User: The target is a bacterial HTH-like domain-containing protein: MTINELGTALGNLYHNAQEGEAVAMIHLFGIKYAKEIKEGRYNKKEIAKAAKMPESYGTEISKGVKLAQYVTVKEKIR

The starting antibody Fv, numbered sequentially along each chain, is: VH: QVQLVQSGAEVKKPGASVKVSCKASGYTFTDYLMHWVRQAPGQRPEWMGWIYPYDGDTKYSQKFQDRVNLTRDTSASTVFMELINLRFEDTAIYYCIRSGSDGPWGQGTLVTVSS VL: EIVLTQSPLSLPVTLGQPASISCRSSQDLDPLMRQLLRNWFQQRPGQSPRRLIYKISERASGVPDRFSGSGSGTDFTLRISRVEAEDIGVYYCMQLVFLQYTFGQGTRLEIK

Here is the predicted structure of the unmutated complex.
Amino acid sequence: MTINELGTALGNLYHNAQEGEAVAMIHLFGIKYAKEIKEGRYNKKEIAKAAKMPESYGTEISKGVKLAQYVTVKEKIR
Amino acid sequence: QVQLVQSGAEVKKPGASVKVSCKASGYTFTDYLMHWVRQAPGQRPEWMGWIYPYDGDTKYSQKFQDRVNLTRDTSASTVFMELINLRFEDTAIYYCIRSGSDGPWGQGTLVTVSS
Amino acid sequence: EIVLTQSPLSLPVTLGQPASISCRSSQDLDPLMRQLLRNWFQQRPGQSPRRLIYKISERASGVPDRFSGSGSGTDFTLRISRVEAEDIGVYYCMQLVFLQYTFGQGTRLEIK
Repeated sequence: MTINELGTALGNLYHNAQEGEAVAMIHLFGIKYAKEIKEGRYNKKEIAKAAKMPESYGTEISKGVKLAQYVTVKEKIR
Repeated sequence: QVQLVQSGAEVKKPGASVKVSCKASGYTFTDYLMHWVRQAPGQRPEWMGWIYPYDGDTKYSQKFQDRVNLTRDTSASTVFMELINLRFEDTAIYYCIRSGSDGPWGQGTLVTVSS
Repeated sequence: EIVLTQSPLSLPVTLGQPASISCRSSQDLDPLMRQLLRNWFQQRPGQSPRRLIYKISERASGVPDRFSGSGSGTDFTLRISRVEAEDIGVYYCMQLVFLQYTFGQGTRLEIK
């Protein structure tokens, strides 16, 4: 996946989140796309910028990527 | 409580322009995209674009990109939608919508284009 | 271009009977995005559109439990278990993809 494709996926999750869930959606993104992020060796701050969010949220992406070794995203959210 | 309050109804002639305001309150204005959607009589709602108030970045629907301009005033927590070269088919109710699956809609602004 | 196609476009029903409206997206999405990005709106006569269902199946605040949503693949469905007179209006499906809204054509619900 390109950085623009990753940014679009993150932006869809973040900007469409309901109140109080926006940061959780960043973590969900990091878990779901951990492999693509690592393989592309992308700067997480640049992914956040492409997603139309503050670059400081690159830290929250990194937290999701780290969680991916312990958890997976549900295929269907109920 | 989150609120989006839009400016009042407008009557315009073809070829004119209109600028609709949307004042936000009850949340951090720069954290969310603001979308604009319009609904012409008897038609489905139609997306026009969004603005990111943090930096003023915008994206427009291909249909409107040559005629719509979105701006903001962060000190007033207000977004503006300007539509130029008005046509009769631009008669519609125009809505601002905060991003988020539970994001509120403004009350709507009727713009009527008539000779 | 993403298109949402609703069926039926006109839906006359008898009070107290069930109603079902379907929506088909021209774009395939991964299961998580499908679940998160698909909505239903109600527009009563003379009113602005009102969100009924988000995340395919979650009811918005104040929406009666006779409204339900489901979906699979490119298709998602709104159901009303027992139609009441206040349910008259137009129903729109909606999908958010690429940070932009796409609406279906609308389904006009009327009482026979």

Model: All structures and changes in binding here are computed rather than measured, so they may be mistaken.

User: What does light-chain Ser57 to Arg do? The serine has no stable contact with the target.

Model: Computed binding stays about level, so the starting design remains the running best. The arginine only grazes target Ile77, probably too lightly to matter.

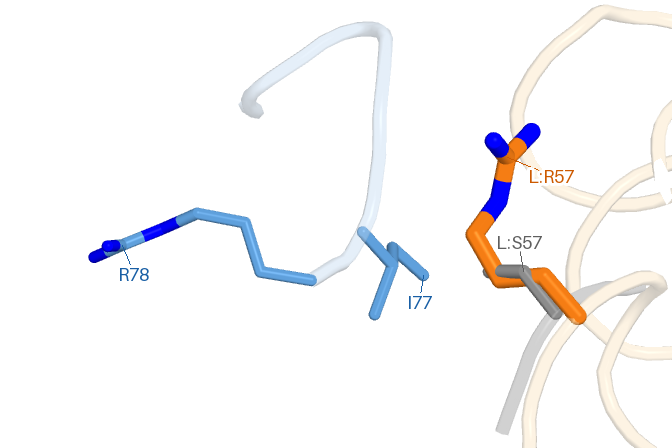
Light-chain Ser57 to Arg beside target Ile77 and Arg78, with the old side chain gray, the new one orange and target residues blue. These views use one predicted model apiece and draw its polar contacts as dashes; some don't hold up in repeat predictions, and the text doesn't count them.

User: Heavy-chain Arg98, in CDR-H3, forms a salt bridge with target Glu19. What if it becomes Leu?

Model: There is little change in computed binding, and Arg stays. Leucine loses the bridge, while light-chain Leu96 gains a backbone hydrogen bond to target Asn16. The bridge may be dispensable, or its loss offset.

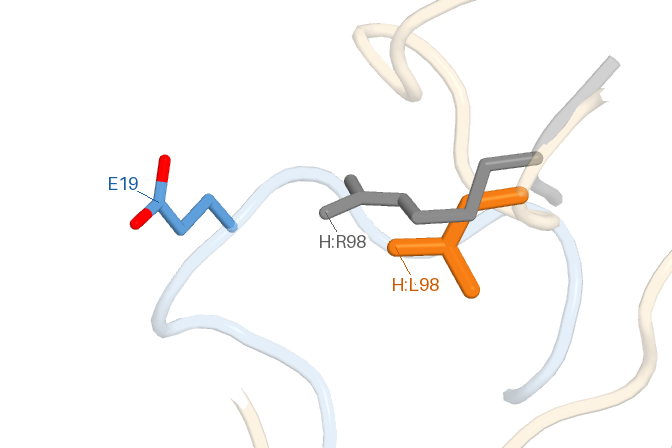
Heavy-chain Arg98 to Leu, with target Glu19.

User: And heavy-chain Asp31 to Glu, where CDR-H1 brushes target Tyr14?

Model: Computed binding holds steady, and the mutation is dropped. The longer acid reaches target Tyr14 and His15 only lightly, which suggests it adds little.

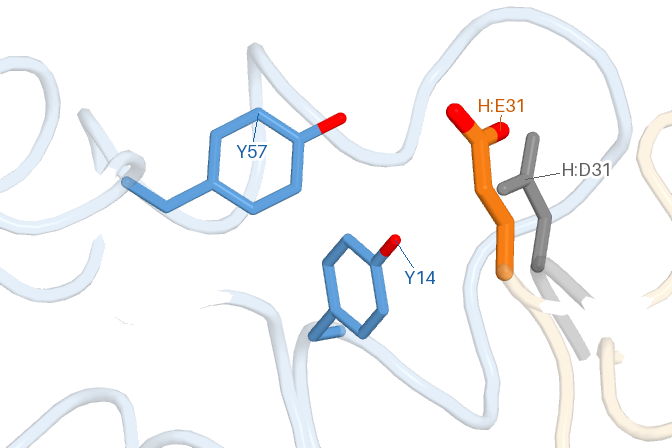
Heavy-chain Asp31 to Glu, with target Tyr14 and Tyr57.

User: What about light-chain Asp30 to Tyr, Tyr54 to His and Phe98 to Trp together? The originals respectively form a salt bridge with target Lys32, hydrogen-bond to target Gln18 and rest against target Thr8.

Model: This candidate leaves computed binding about the same and is set aside. Each replacement keeps its neighbor, but that salt bridge and hydrogen bond disappear. The backbone bond from light-chain position 98 to target Asn12 survives. Individual effects cannot be separated.

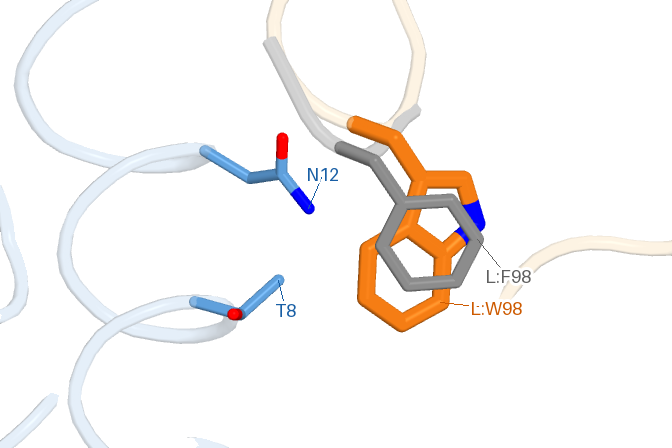
Light-chain Phe98 to Trp, with target Thr8 and Asn12.

User: How does heavy-chain Asp31 to Thr fare, at that light contact with target Tyr14?

Model: Computed binding hardly moves, so Asp remains. Like glutamate, threonine skims target Tyr14 and His15, suggesting that charge matters little here.

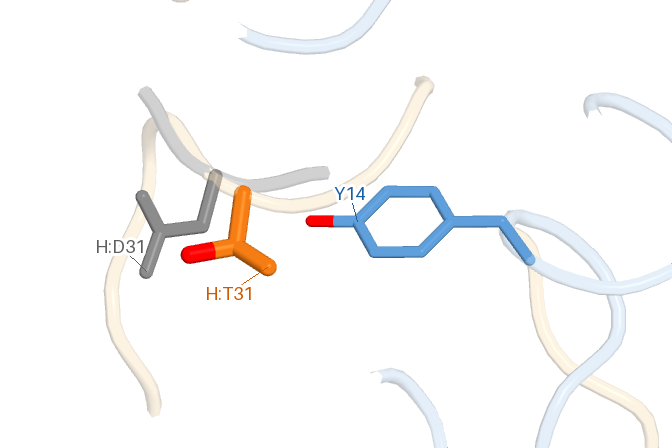
Heavy-chain Asp31 to Thr, with target Tyr14.

User: Suppose heavy-chain Leu33 to Tyr joins light-chain Leu37 to Asp and Leu99 to Thr. On the target, the first leucine touches His15, the second Asn12 and Asn16, and the third Gly11, Asn12 and His15.

Model: Computed binding goes down sharply, and the starting design stands. The candidate cannot be placed reliably on the target, so contacts cannot explain the drop or single out a mutation.

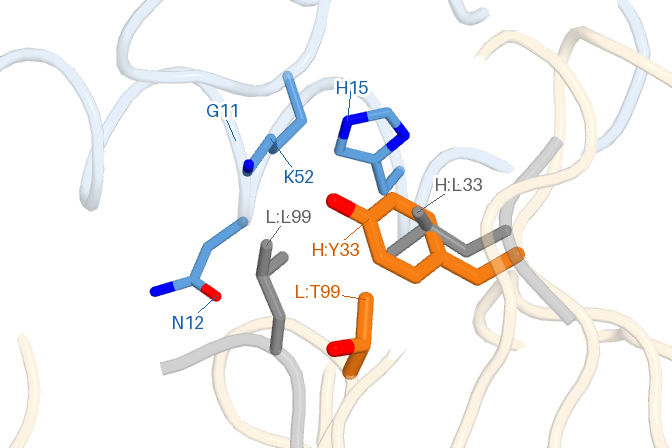
Light-chain Leu99 to Thr and heavy-chain Leu33 to Tyr, with target Gly11, Asn12, His15 and Lys52.

User: What about light-chain Leu99 to Asn alone? This CDR-L3 leucine lies against target Gly11 and His15, and its backbone hydrogen-bonds to target Asn12.

Model: Computed binding goes up, making this the running best. The asparagine has no persistent target contact, so the contacts do not explain the gain.

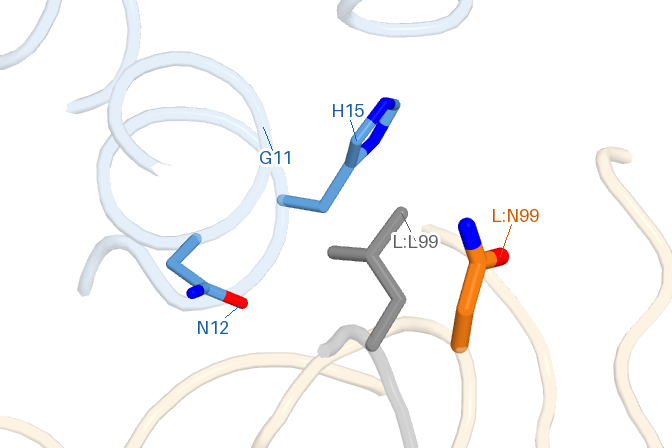
Light-chain Leu99 to Asn, with target Gly11, Asn12 and His15.

User: From there, what happens with heavy-chain Tyr52 to Arg and Gly100 to Glu, plus light-chain Asp30 to Ile? The tyrosine now lacks a stable partner, the glycine grazes target His15 through Ala17, and the aspartate brushes target Lys32 and Tyr33.

Model: Computed binding falls a long way, and none is kept. No reliable bound arrangement emerges. Replacing glycine might crowd CDR-H3, but any of the mutations could be responsible.

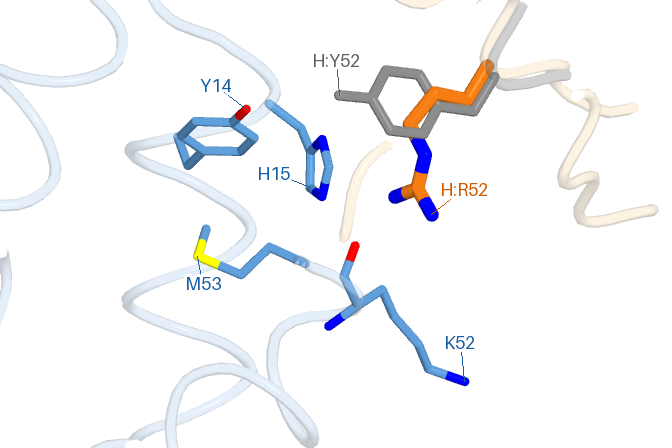
Heavy-chain Tyr52 to Arg, overlaid on the earlier design's pose, with target Tyr14, His15, Lys52 and Met53.

User: Light-chain Val97, in CDR-L3, just reaches target Asn12. What does Asp do there?

Model: Computed binding is essentially unchanged, so Val stays. Aspartate only skims target Asn12 and Asn16, and contacts gained and lost elsewhere may balance.

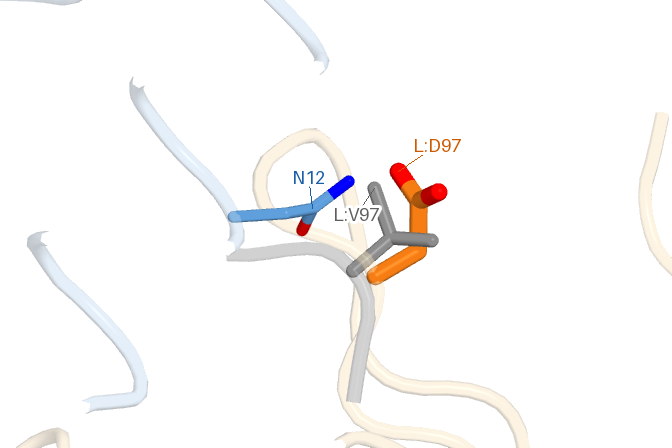
Light-chain Val97 to Asp, with target Asn12.

User: How about heavy-chain Leu33 to Met with light-chain Gln35 to Gly and Val97 to Ala? The leucine touches target His15, the glutamine hydrogen-bonds to target Ile77's backbone, and the valine grazes target Asn12.

Model: The running best stands, with computed binding about even. Methionine adds contact with target Lys52, glycine loses the hydrogen bond, and alanine remains peripheral. These effects may cancel.

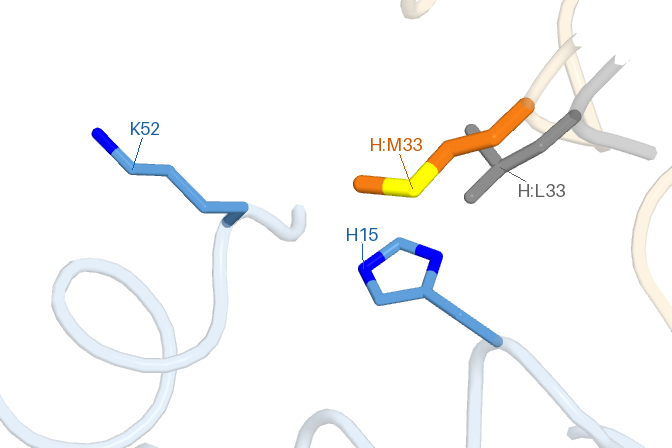
Heavy-chain Leu33 to Met, with target His15 and Lys52.

User: And light-chain Leu37 to Glu? This CDR-L1 leucine sits against target Asn12 and Asn16.

Model: Computed binding goes down steeply, so Leu is retained. Glutamate scarcely meets either asparagine. An acid is probably costly to shield from water against this helix, which also fits the earlier drop in the candidate carrying Asp here.

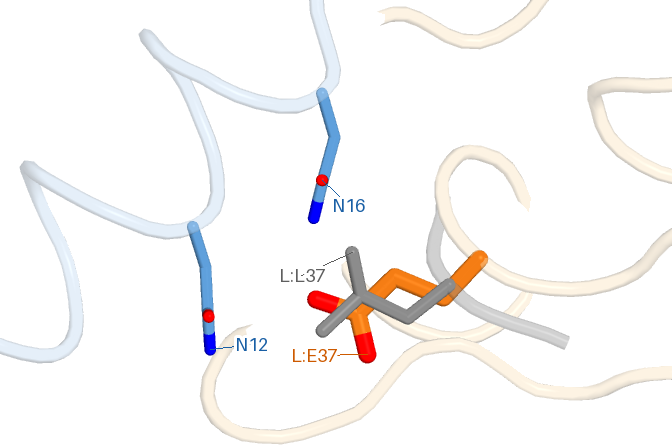
Light-chain Leu37 to Glu, with target Asn12 and Asn16.

User: What comes of heavy-chain Asp102 to Gly with light-chain Lys55 to Ile and Leu96 to Met? The aspartate touches target Gln18, the lysine hydrogen-bonds to it, and the leucine contacts target Asn16, including through a backbone hydrogen bond.

Model: No clear shift in computed binding follows, and the candidate is dropped. Glycine and isoleucine make only faint contacts, while methionine stays against target Asn16 without the bond. New hydrogen bonds elsewhere may compensate.

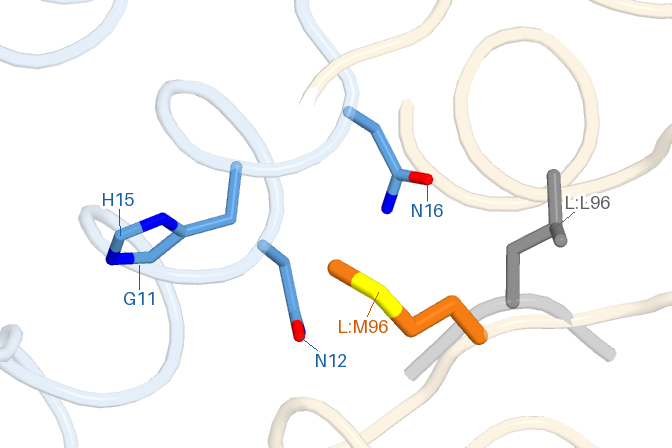
Light-chain Leu96 to Met, with target Gly11, Asn12, His15 and Asn16.

User: What about heavy-chain Tyr52 to Phe and Asp102 to Asn, with light-chain Leu36 to Ile? The tyrosine has no lasting contact, the aspartate meets target Gln18, and the leucine meets target Ile77.

Model: Computed binding rises, and all three enter the running best. Phenylalanine lies against target Lys52 and Met53, isoleucine meets target Leu13 and Asn16, and asparagine brushes target Ala17 through Glu19. A closer nonpolar fit may help, though no single mutation can take the credit.

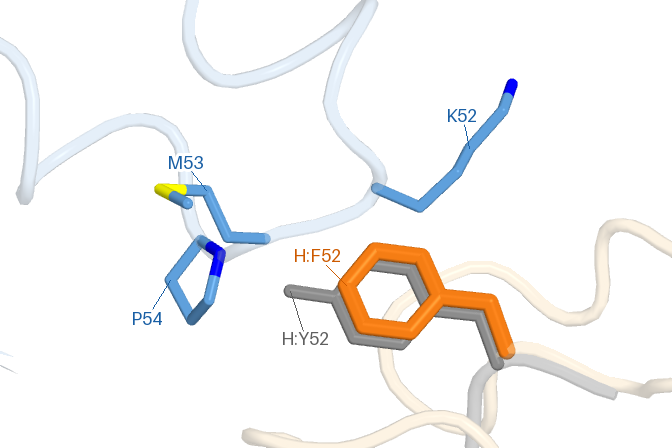
Heavy-chain Tyr52 to Phe, with the old binder overlaid on the new pose, beside target Lys52, Met53 and Pro54.

User: Light-chain Tyr54, in the framework, leans on target Gln18 and hydrogen-bonds to it. What if it becomes Asn?

Model: Computed binding is much the same, and Tyr stays. The shorter asparagine loses both interactions, suggesting they contribute little, consistent with the earlier candidate carrying His here.

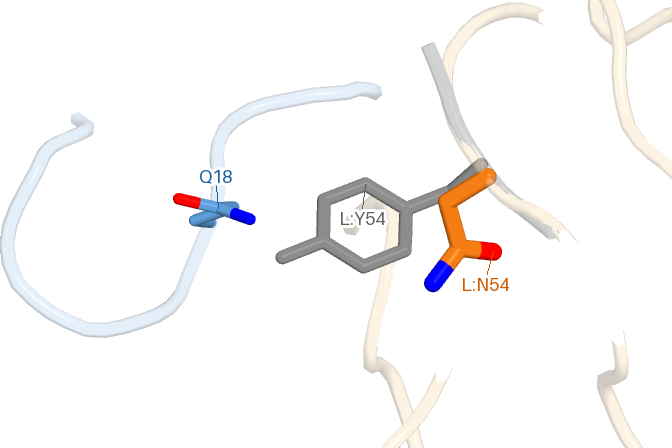
Light-chain Tyr54 to Asn, with target Gln18.

User: And light-chain Gln35 to Met, where CDR-L1 rests against target Ile77?

Model: That leaves computed binding level and is not carried forward. Methionine, similar in length, makes the same contact. As the candidate with Gly also holds level, this position seems tolerant.

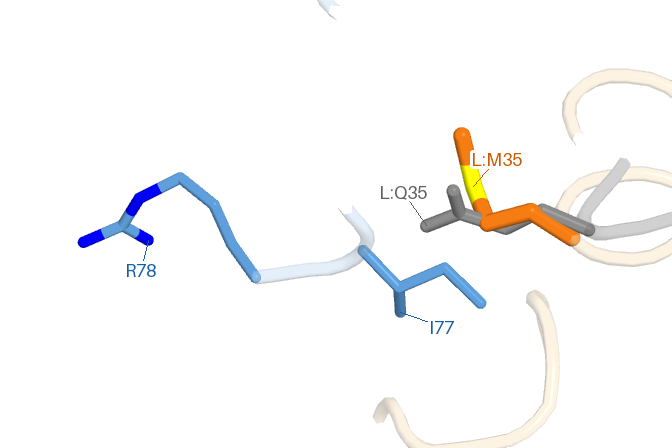
Light-chain Gln35 to Met, with target Ile77 and Arg78.

User: What does light-chain Pro31 to Glu do? This CDR-L1 proline grazes target Glu75 and Ile77.

Model: Computed binding goes up, giving a new running best. Glutamate lightly contacts target Glu75 and Lys76, and heavy-chain Asp31 gains a hydrogen bond to target Tyr57. A freer backbone or attraction to the lysine might help, although no salt bridge to it appears.

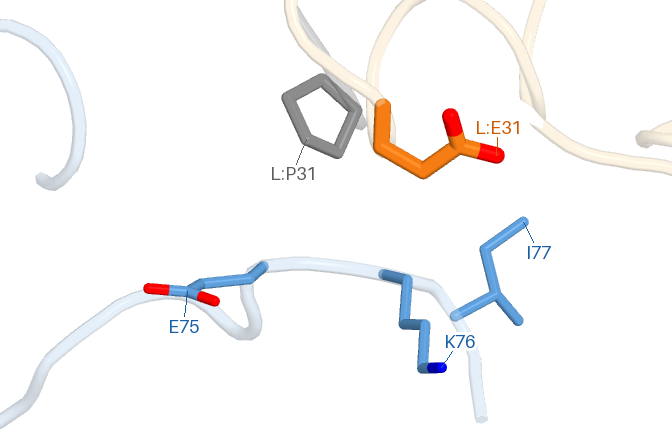
Light-chain Pro31 to Glu, with target Glu75, Lys76 and Ile77.

User: How about heavy-chain Ser99 to His? This CDR-H3 serine sits against target His15 and hydrogen-bonds to it.

Model: Computed binding drops heavily, so Ser remains. Histidine hydrogen-bonds to target Asn16 and the backbone of target His15, but the losses include heavy-chain Ser101's backbone bond to target Ala17. The bulky ring probably displaces the loop.

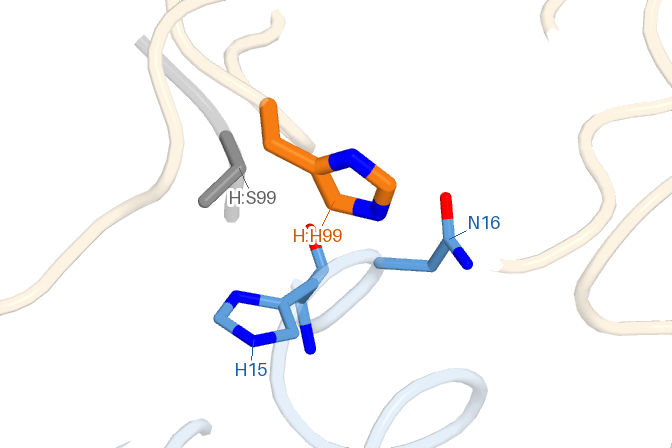
Heavy-chain Ser99 to His, with target His15 and Asn16.

User: And light-chain Phe98 to Gly? The CDR-L3 ring touches target Thr8, and the backbone hydrogen-bonds to target Asn12.

Model: Computed binding goes up, and Gly joins the running best. The ring contact vanishes while the backbone bond persists. Light-chain Lys55 gains a salt bridge to target Glu21, and heavy-chain Asp31 loses its bond to target Tyr57. With no gain from the earlier candidate carrying Trp, bulk seems unnecessary here, and glycine may let the loop settle.

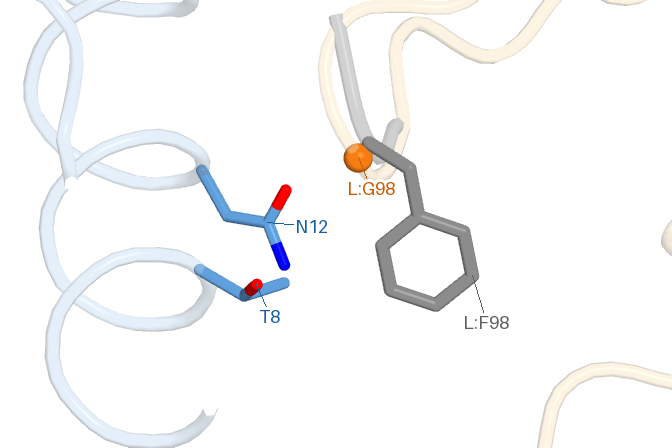
Light-chain Phe98 to Gly, with target Thr8 and Asn12.

User: Which design is best overall, and what does this target want?

Model: The best carries heavy-chain Tyr52 to Phe and Asp102 to Asn, with light-chain Pro31 to Glu, Leu36 to Ile, Phe98 to Gly and Leu99 to Asn. Its computed binding is far above the start's, and its interface is confidently predicted.

Its sequence is: VH: QVQLVQSGAEVKKPGASVKVSCKASGYTFTDYLMHWVRQAPGQRPEWMGWIFPYDGDTKYSQKFQDRVNLTRDTSASTVFMELINLRFEDTAIYYCIRSGSNGPWGQGTLVTVSS VL: EIVLTQSPLSLPVTLGQPASISCRSSQDLDELMRQILRNWFQQRPGQSPRRLIYKISERASGVPDRFSGSGSGTDFTLRISRVEAEDIGVYYCMQLVGNQYTFGQGTRLEIK

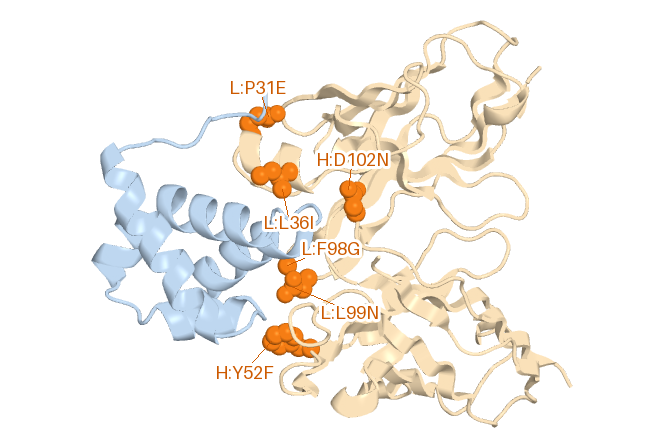
The whole final complex, with the target pale blue, the binder pale orange and side chains that differ from the start as orange spheres.

The predictions favor a close fit along target Asn12 through Ala17. That means small heavy-chain Ser99 against target His15, nonpolar light-chain Leu37 against target Asn12, and backbone hydrogen bonds from heavy-chain Gly100 and Ser101 and light-chain Leu96 and Gly98. They also prefer Glu, Gly and Asn at light-chain positions 31, 98 and 99.

On one flank, nonpolar heavy-chain Leu33, Trp50 and Phe52 meet target Lys52, which pairs with heavy-chain Asp57. On the other, nonpolar light-chain Leu32 and Met33 cover target Ile77 and Leu13. These contacts are modelled, but their individual worth is not isolated.

Heavy-chain positions 31 and 98 and light-chain positions 35, 54, 57 and 97 appear tolerant. The predictions argue most clearly against an acid at light-chain position 37 and a bulky residue such as His at heavy-chain position 99.